Q: The target is a PaaI family thioesterase from Alloalcanivorax, possibly one domain of a longer protein. Its sequence is: MGQFDRIAEMMTPPFLRLLGVETVSIESGRVVSRLPVREALHQQNGYVHAGAVGTLADHTAGAAAGTLLDDAHMPLTAEYKVNMLRPALGVALVCEATVLKAGRALTVAESEVFAEDEQGQRKLIAKATVTLAIVPVR
The binder is a nanobody of 117 residues, which starts as: DVQLVESGGGVVQPGGSLRLSCVASGYTIKYGVFGWYRQAPGKEREKVAHIKVSGKTEYADSAKGRFTISRDESKNTVYLQMNSLRPEDTAAYYCRAVNFFLRLFYWGQGTLVTVSS

Modelled complex:
């Protein structure tokens, strides 16, 4: 936990830091992120805004793809589709992303977004498929 | 700000060994991708080794069997252990880190290795 708090901010894009996204775990081909819910993230009816859900799903999938790359390449999102399955209600959102297929030019990953209640129980609220282009790092 | 500082270079005889260190600040090495590069006088910079998030390593043909890249998370440091050194290994050695979330990469300032009798 503590090793992610301070230095993980250096690895989190500014928009993800604005939202408050935290990295929970990083493994080869799999990343888990968490987004504590606060009022600024709500849409008009008190659910977490779909934009925040989508951003969380895209970011986490990109990170998962990145874990498979060498120092000469990086992932760049080409497209993603998010299916909203339930209202995003909870104290936090948790996103689990897994690489489905790592090709030379493209990686396809899947993100599952859960809403977590005060007792840590989770409900699946969104699922995304993310296509990442693998581009050179100069 | 991210900084990479290499050390451990020096003058060594052929067949000798050196351990290069790259200390990172402002960047946690546990989840990063790192490489070692070298540049001999009059030549282009070339990759020597890299280490992925998984810990999987790959080496240039010229380094295989002689060099080992590793990392020590407790010291936020990446190493290059160089054994069986040859005069052709004489070069400035550079550490590189990549942040694939931000599409940023970083270079150290280099440490000089001279292999001569």
């Amino acid at each position: 936990m503590g090793q992610f708090d301070r230095i993980a901010e250096m690895m989190t894009p500014p928009f993800l830091r604005l939202l408050g996204v935290e990295t929970v775990s990083i493994e080869s081909g799999r990343v888990v992120s968490r987004l504590p819910v606060r009022e600024a993230l709500h849409q008009q009816n008190g659910y977490v805004h779909a934009g925040a859900v989508g951003t969380l799903a895209d970011h986490t999938a990109g990170a998962a793809a990145g874990t498979l790359l060498d120092d000469a390449h990086m992932p760049l999102t080409a497209e993603y589709k998010v299916n909203m399955l339930r209202p995003a209600l909870g104290v936090a959102l948790v996103c689990e992303a897994t690489v489905l297929k790592a090709g030379r030019a493209l990686t396809v990953a899947e993100s599952e977004v859960f809403a977590e209640d005060e007792q840590g129980q989770r409900k699946l609220i969104a699922k995304a498929t993310v296509t990442l282009a693998i581009v050179p790092v100069r | 700000d991210v900084q990479l500082v290499e050390s451990g270079g020096g003058v060594v005889q052929p067949g000798g060994s050196l351990r290069l260190s790259c200390v990172a600040s402002g960047y946690t090495i546990k989840y990063g991708v790192f490489g070692w590069y070298r540049q001999a006088p009059g030549k282009e910079r070339e990759k020597v080794a890299h280490i992925k998030v998984s810990g999987k390593t790959e080496y240039a043909d010229s380094a295989k069997g002689r060099f080992t890249i590793s990392r020590d998370e407790s010291k936020n440091t990446v190493y290059l252990q160089m054994n069986s050194l040859r005069p052709e290994d004489t070069a400035a050695y550079y550490c590189r880190a990549v942040n694939f979330f931000l599409r940023l990469f970083y270079w150290g300032q280099g440490t000089l290795v001279t292999v001569s009798s």
How does this starting design sit on the target?

A: Residue numbers simply count along each chain. The binder uses all three of its variable loops plus some framework. Its Lys47 forms salt bridges with the target's Asp70 and Asp71, and its Tyr37 hydrogen-bonds to Asp71. In the third loop, Phe100 and Phe101 lean on a helix around the target's Ala63 and Gly66, while Phe105 reaches Val137 and Arg138. Structures and binding effects alike come from a prediction model scoring the interface; nothing here is measured.

Q: Trial 1 changes three binder residues: Tyr31 to His, Asn99 to Pro and Arg103 to Tyr. Tyr31 touches the target's Phe4, Met11 and Ile26, Asn99 hydrogen-bonds to the backbone of Met10, and Arg103 lies along Met74 and Leu76. Do these changes hurt or help binding?

A: They hurt, by prediction, so the starting design stays the current lead. The new side chains have no reliable modelled position. Proline has no polar side chain to replace asparagine's hydrogen bond, which may be part of the cost, but the three effects can't be separated.

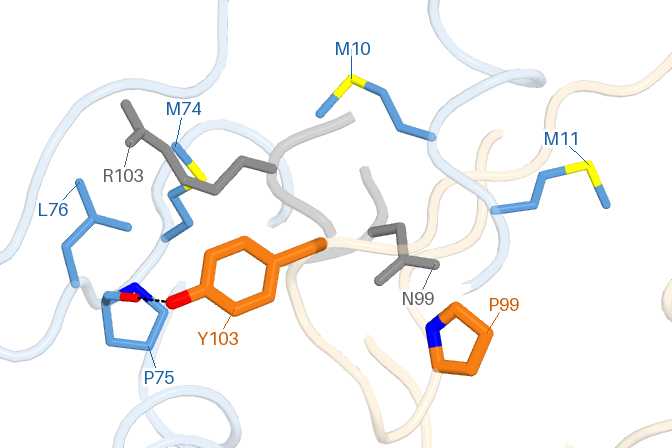
Binder changes Asn99 to Pro and Arg103 to Tyr near the target's Met10, Met74 and Leu76, with the old side chains gray, the new ones orange and the target blue. Throughout, dashed lines are the polar contacts of just the one model drawn; the text follows the consensus of the predictions, so the two can differ.

Q: Trial 2 takes Tyr31 to Arg and Arg96 to Gly. Tyr31 has the contacts just described, and Arg96 only grazes the target's Asp71, Val137 and Arg138. Does binding survive intact?

A: No, it is predicted to weaken greatly, and the lead stands. The model can't place the new residues dependably. The pair swaps an aromatic ring for a charge beside apolar Met11 and Ile26, and removes a positive charge near Asp71. Either could matter.

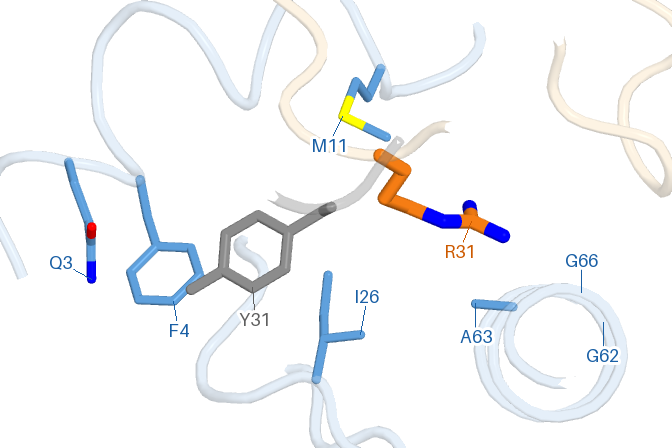
Binder change Tyr31 to Arg, laid onto the earlier design's pose, near the target's Phe4, Met11 and Ile26.

Q: Trial 3 combines His50 to Lys, Val98 to Tyr and Arg103 to Leu. His50 sits against the target's Asp70, Val98 against Asp71, and Arg103 along Met74 and Leu76. Is this variant predicted to be the better binder?

A: No, it is predicted worse, and the lead is unchanged. None of the three new side chains gets a trustworthy position, so the contacts can't say which change is responsible.

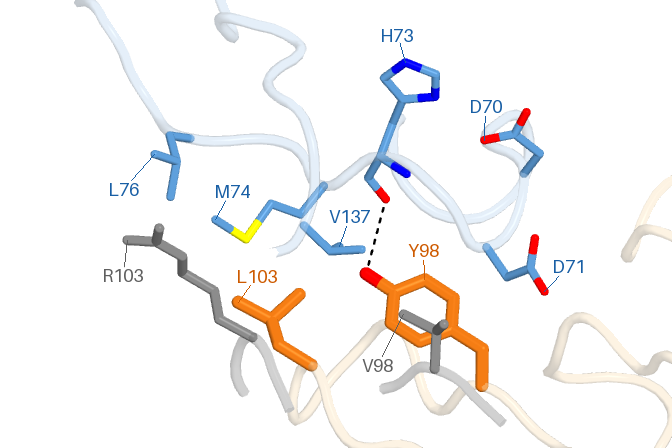
Binder changes Val98 to Tyr and Arg103 to Leu near the target's Asp71, Met74 and Leu76.

Q: Trial 4 is a single change, Asn99 to Trp, at the residue that hydrogen-bonds to the backbone of the target's Met10. Real talk, is it bad news for binding?

A: Yes, predicted binding suffers, and the lead holds. The tryptophan's position is uncertain. A likely reason is size: a large aromatic ring replaces a small polar side chain that had a specific partner.

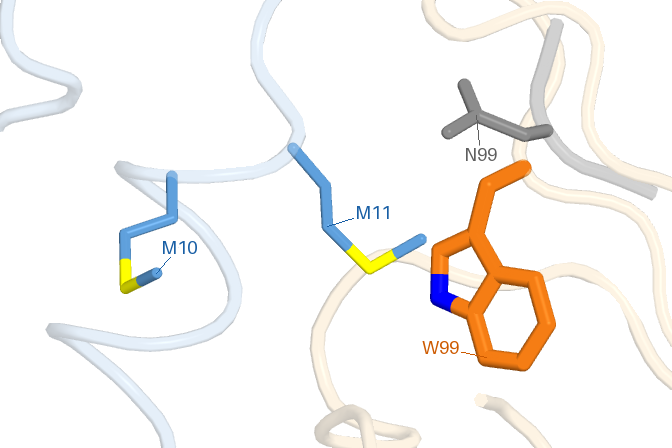
Binder change Asn99 to Trp near the target's Met10 and Met11.

Q: Trial 5 changes Lys52 to Ile in the second loop, where the lysine lies over the target's Leu69 and Asp70. Does the variant gain or lose affinity compared with the current lead?

A: It is predicted to gain affinity, and it becomes the new lead. Ile52 still touches Asp70, but the contact with Leu69 is no longer listed, so added contacts don't explain the gain. Perhaps an apolar side chain is cheaper to bury here than a charged one.

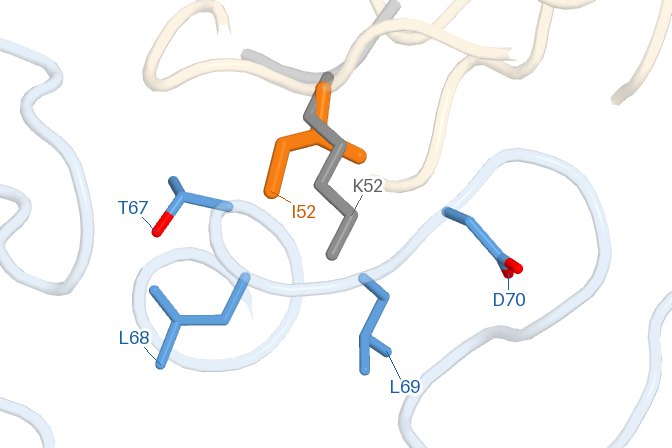
Binder change Lys52 to Ile near the target's Leu69 and Asp70.

Q: Trial 6 builds on that with Val33 to Pro and Phe101 to Leu. Val33 touches the target's Asp70 and Asp71; Phe101 touches Met11, Ile26, His59 and Ala63. Is this a worse binder than the current lead?

A: No, it is predicted to bind better, and it takes over as lead. Pro33 keeps both aspartate contacts, while Leu101 keeps only Ala63. Elsewhere, the binder's Arg96 now forms a salt bridge with Asp71, a plausible source of the gain. The two changes can't be credited separately.

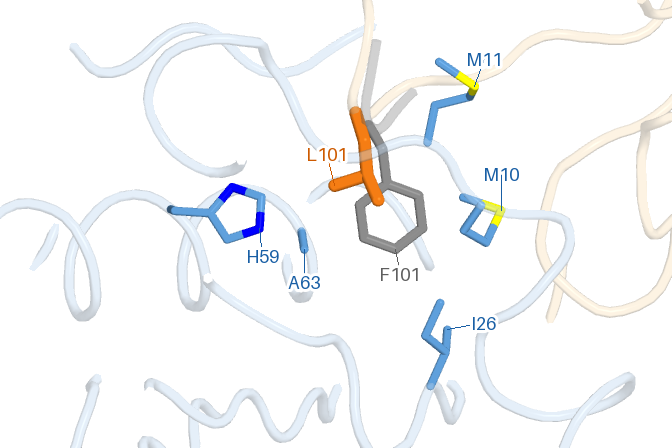
Binder change Phe101 to Leu near the target's Met11, Ile26, His59 and Ala63.

Q: Trial 7 returns to that spot with Leu101 to Arg. The leucine rests on the target's Ala63. Does the change hurt or help binding?

A: It hurts, according to the model, and the lead stays. Arg101 actually touches more of the target: Met11, Pro13, His59, Gly62 and Ala63. But the salt bridge between the binder's Arg96 and Asp71 disappears, and that lost charge pairing may outweigh the extra contact.

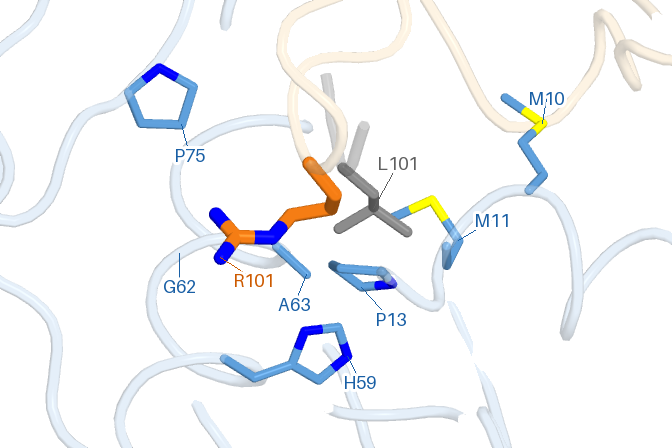
Binder change Leu101 to Arg near the target's Met11, Pro13, His59 and Ala63.

Q: Trial 8 changes Phe100 to Gln. The phenylalanine covers the target's Ala63, Gly66 and Thr67. Does binding survive intact?

A: No, it is predicted to weaken, and the lead remains. Gln100 touches Gly66 and Met74, and its side chain hydrogen-bonds to the backbone of Asp70 and His73. It no longer covers Ala63 or Thr67. The new hydrogen bonds probably don't repay the lost apolar contact.

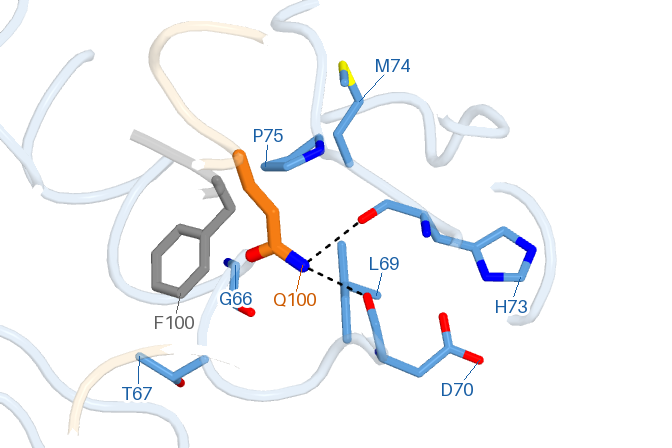
Binder change Phe100 to Gln near the target's Gly66, Asp70, His73 and Met74.

Q: Trial 9 pairs Gly35 to Ser with Ser54 to Ala. Both old residues are marginal: Gly35 brushes the target's Asp71, and Ser54 brushes Ser28. Is this variant predicted to be the better binder?

A: No, it is predicted far worse, and the lead is kept. Ser35 still only brushes Asp71, and Ala54 has no lasting contact. The whole pose shifts, and the binder's Phe105 loses Arg138. Those small contact changes don't account for so large a drop.

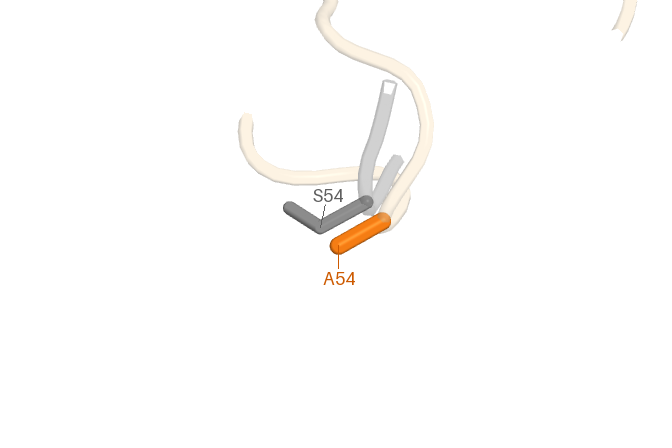
Binder change Ser54 to Ala, with the old binder laid onto the new pose and no target residue close enough to be drawn.

Q: Trial 10 tests His50 to Lys alone, with the histidine resting against the target's Asp70. Real talk, is that bad news for binding?

A: Yes, predicted binding suffers badly, and the lead is untouched. Yet Lys50 still touches Asp70 and even adds a salt bridge with it. The contacts don't explain the result; they only show that an added charge pair is no guarantee of a better prediction.

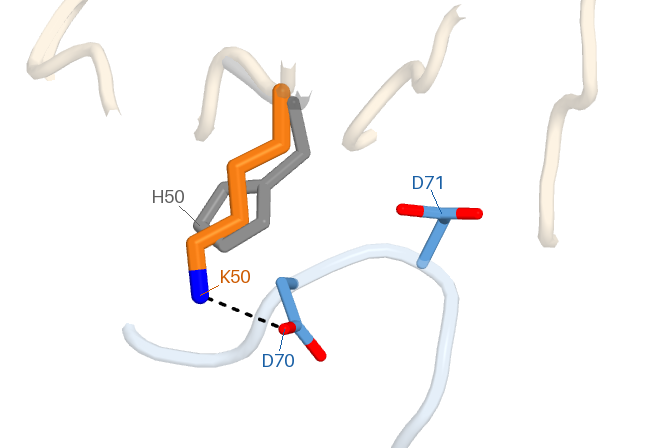
Binder change His50 to Lys near the target's Asp70 and Asp71.

Q: Trial 11 groups Gly26 to Lys, Phe34 to Ala and Leu102 to Ile. Gly26 grazes the target's Glu9, Phe34 grazes Asp71, and Leu102 sits on Met11 and Pro13. Does the variant gain or lose affinity against the current lead?

A: It loses affinity in the prediction, so the lead stays. Lys26 finds no stable partner, Ala34 still grazes Asp71, and Ile102 keeps Pro13 but not Met11. The binder's Pro33 gains Leu69 and its Arg96 gains contact with Asp71, including a hydrogen bond to its backbone, while Phe105 loses Arg138. With gains and losses mixed, no single cause stands out.

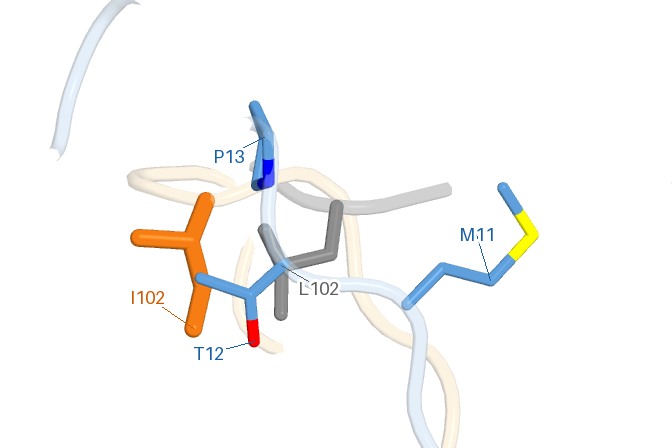
Binder change Leu102 to Ile near the target's Met11 and Pro13.

Q: Trial 12 is Asn99 to Pro by itself. In the current lead, Asn99 only skims the target's Met10 and Met11. Is this a worse binder after the change?

A: Yes, it is predicted to bind far worse, and the lead stands. Pro99 still skims Met10, so little contact is lost directly. Proline is more rigid than asparagine, which may disturb the loop's shape.

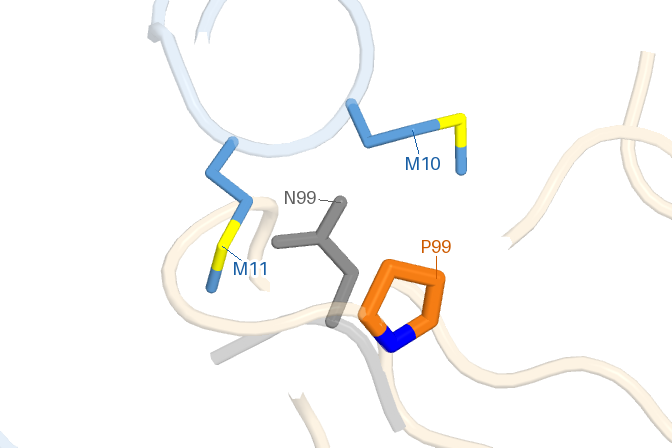
Binder change Asn99 to Pro near the target's Met10 and Met11.

Q: Trial 13 changes Pro33 to Gly, where the proline sits against the target's Asp70 and Asp71. Does it hurt or help?

A: It hurts, by prediction, and the lead is retained. Gly33 has only a faint contact with Asp71. Glycine has no side chain to fill the space, which fits the loss.

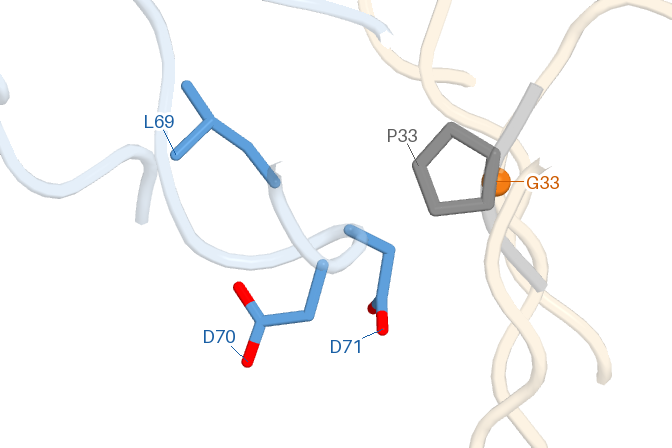
Binder change Pro33 to Gly near the target's Asp70 and Asp71.

Q: Trial 14 combines Ser54 to Thr, Asn99 to Gln and Leu101 to Ser. Ser54 brushes the target's Ser28, Asn99 skims Met10 and Met11, and Leu101 rests on Ala63. Does binding survive intact?

A: No, it is predicted to weaken greatly, and the lead stays. Thr54 sits more firmly on Ser28, and Gln99 grazes Glu9 and Met10. Ser101 hydrogen-bonds to Met10's backbone through both its own backbone and its side chain, and touches Thr12 and Pro13. But the pose shifts: Phe100 trades Ala63 and Thr67 for Met74, and Leu102 trades Pro13 for Pro14. Lost apolar cover over Ala63 is a plausible cost, though the changes can't be separated.

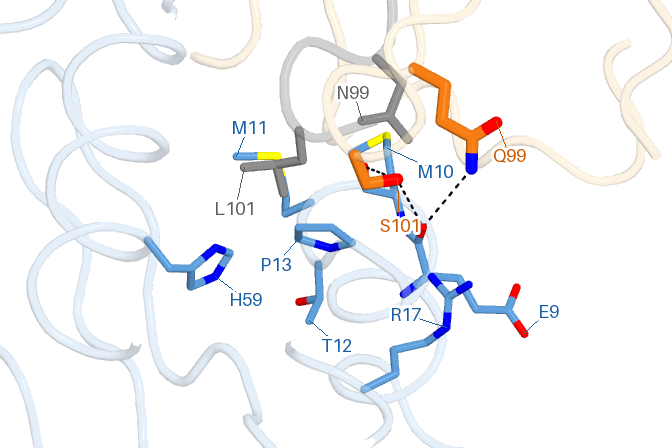
Binder changes Leu101 to Ser and Asn99 to Gln near the target's Met10, Thr12 and Pro13.

Q: Trial 15 changes Arg96 to Tyr, replacing the arginine that forms a salt bridge with the target's Asp71. Is this variant predicted to be the better binder?

A: No, it is predicted far worse, and the lead holds. The tyrosine's position is not dependable, but a neutral side chain cannot form that salt bridge, which is the likely reason.

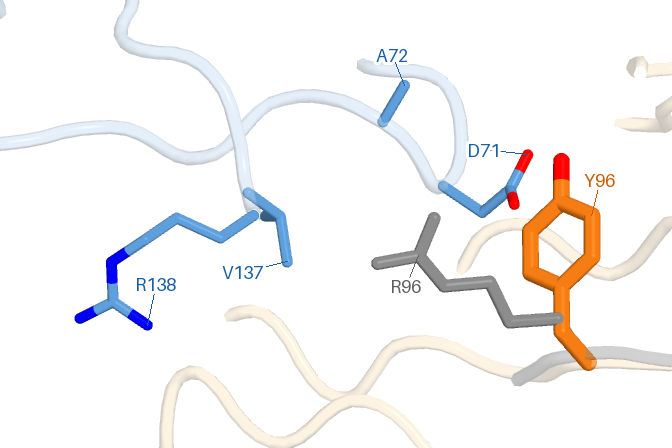
Binder change Arg96 to Tyr, laid onto the earlier design's pose, near the target's Asp71, Val137 and Arg138.

Q: Trial 16 makes three changes: Tyr31 to Trp, Phe100 to Leu and Arg103 to Trp. Tyr31 touches the target's Met10 and Ile26. Phe100 covers Ala63, Gly66 and Thr67. Arg103 lies on Met74 and Leu76 and hydrogen-bonds to the backbone of Pro75. Real talk, bad news for binding?

A: No, good news: predicted binding rises, and this becomes the lead. Trp31 touches Thr23 and Ile26, Leu100 keeps all three of its predecessor's contacts, and Trp103 covers Gly66, Met74 and Pro75. The pose shifts, so Val53 reaches Glu27, Leu101 swaps Ala63 for Leu16, and Arg96 adds a hydrogen bond to Asp71's backbone. Leu102 loses Pro13 and Phe105 loses Arg138. Broader apolar cover may explain the gain, but the three changes share the credit.

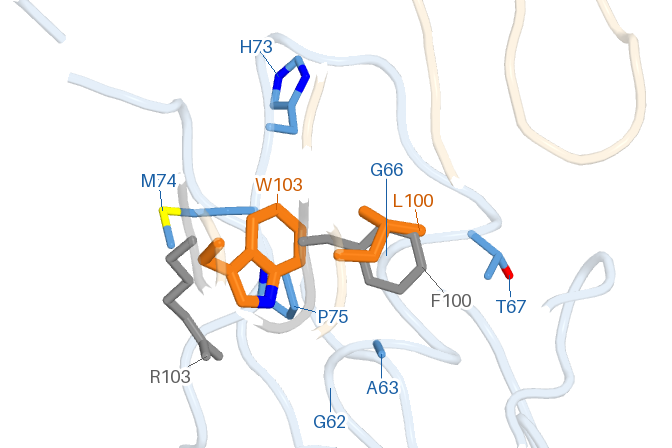
Binder changes Phe100 to Leu and Arg103 to Trp, with the old binder laid onto the new pose, near the target's Ala63, Gly66, Met74 and Pro75.

Q: So which design finishes best?

A: The one from trial 16, predicted to bind far better than the starting design. It carries Tyr31 to Trp, Val33 to Pro, Lys52 to Ile, Phe100 to Leu, Phe101 to Leu and Arg103 to Trp. Its sequence is: DVQLVESGGGVVQPGGSLRLSCVASGYTIKWGPFGWYRQAPGKEREKVAHIIVSGKTEYADSAKGRFTISRDESKNTVYLQMNSLRPEDTAAYYCRAVNLLLWLFYWGQGTLVTVSS

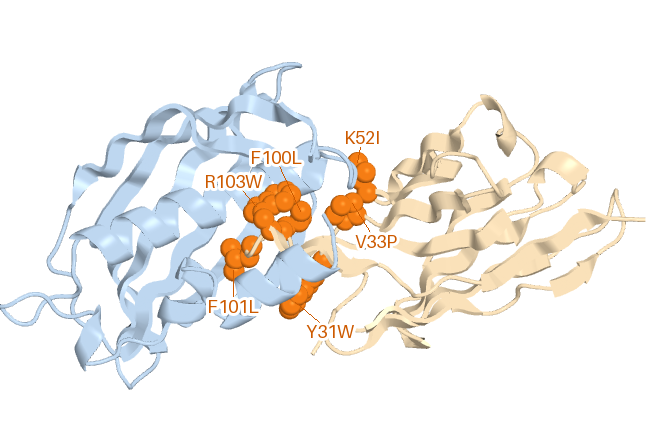
The whole final complex, with the target pale blue, the binder pale orange and the side chains that differ from the start shown as orange spheres.

Q: What does this target want from a binder?

A: The predictions favor two things together. The first is a good match to the acidic pair Asp70 and Asp71. In the binder, Lys47 and Arg96 supply positive charge and Tyr37 a hydrogen bond, while Pro33 fills space beside them. Both trials that remove Arg96 are predicted far worse, one of them with no other change. More charge is not automatically better, though: His50 to Lys alone is predicted far worse despite its new salt bridge, and Lys52 does better as isoleucine.

The second is apolar cover from the third loop. Position 100 favors phenylalanine or leucine over glutamine, and position 101 favors leucine over arginine. Serine at 101 appears only in a losing combination, so its own effect is uncertain. Tryptophan at 31 and 103 comes with a predicted gain, but only alongside another change, so each one's share is unknown.

As for what to avoid, Asn99 is best left alone: proline and tryptophan are each predicted to cost binding there, and glutamine fares badly in company. Glycine at 33 gives up useful contact. Changes around Gly35 and Ser54 also deserve caution, since their combinations do poorly for reasons the contacts don't reveal.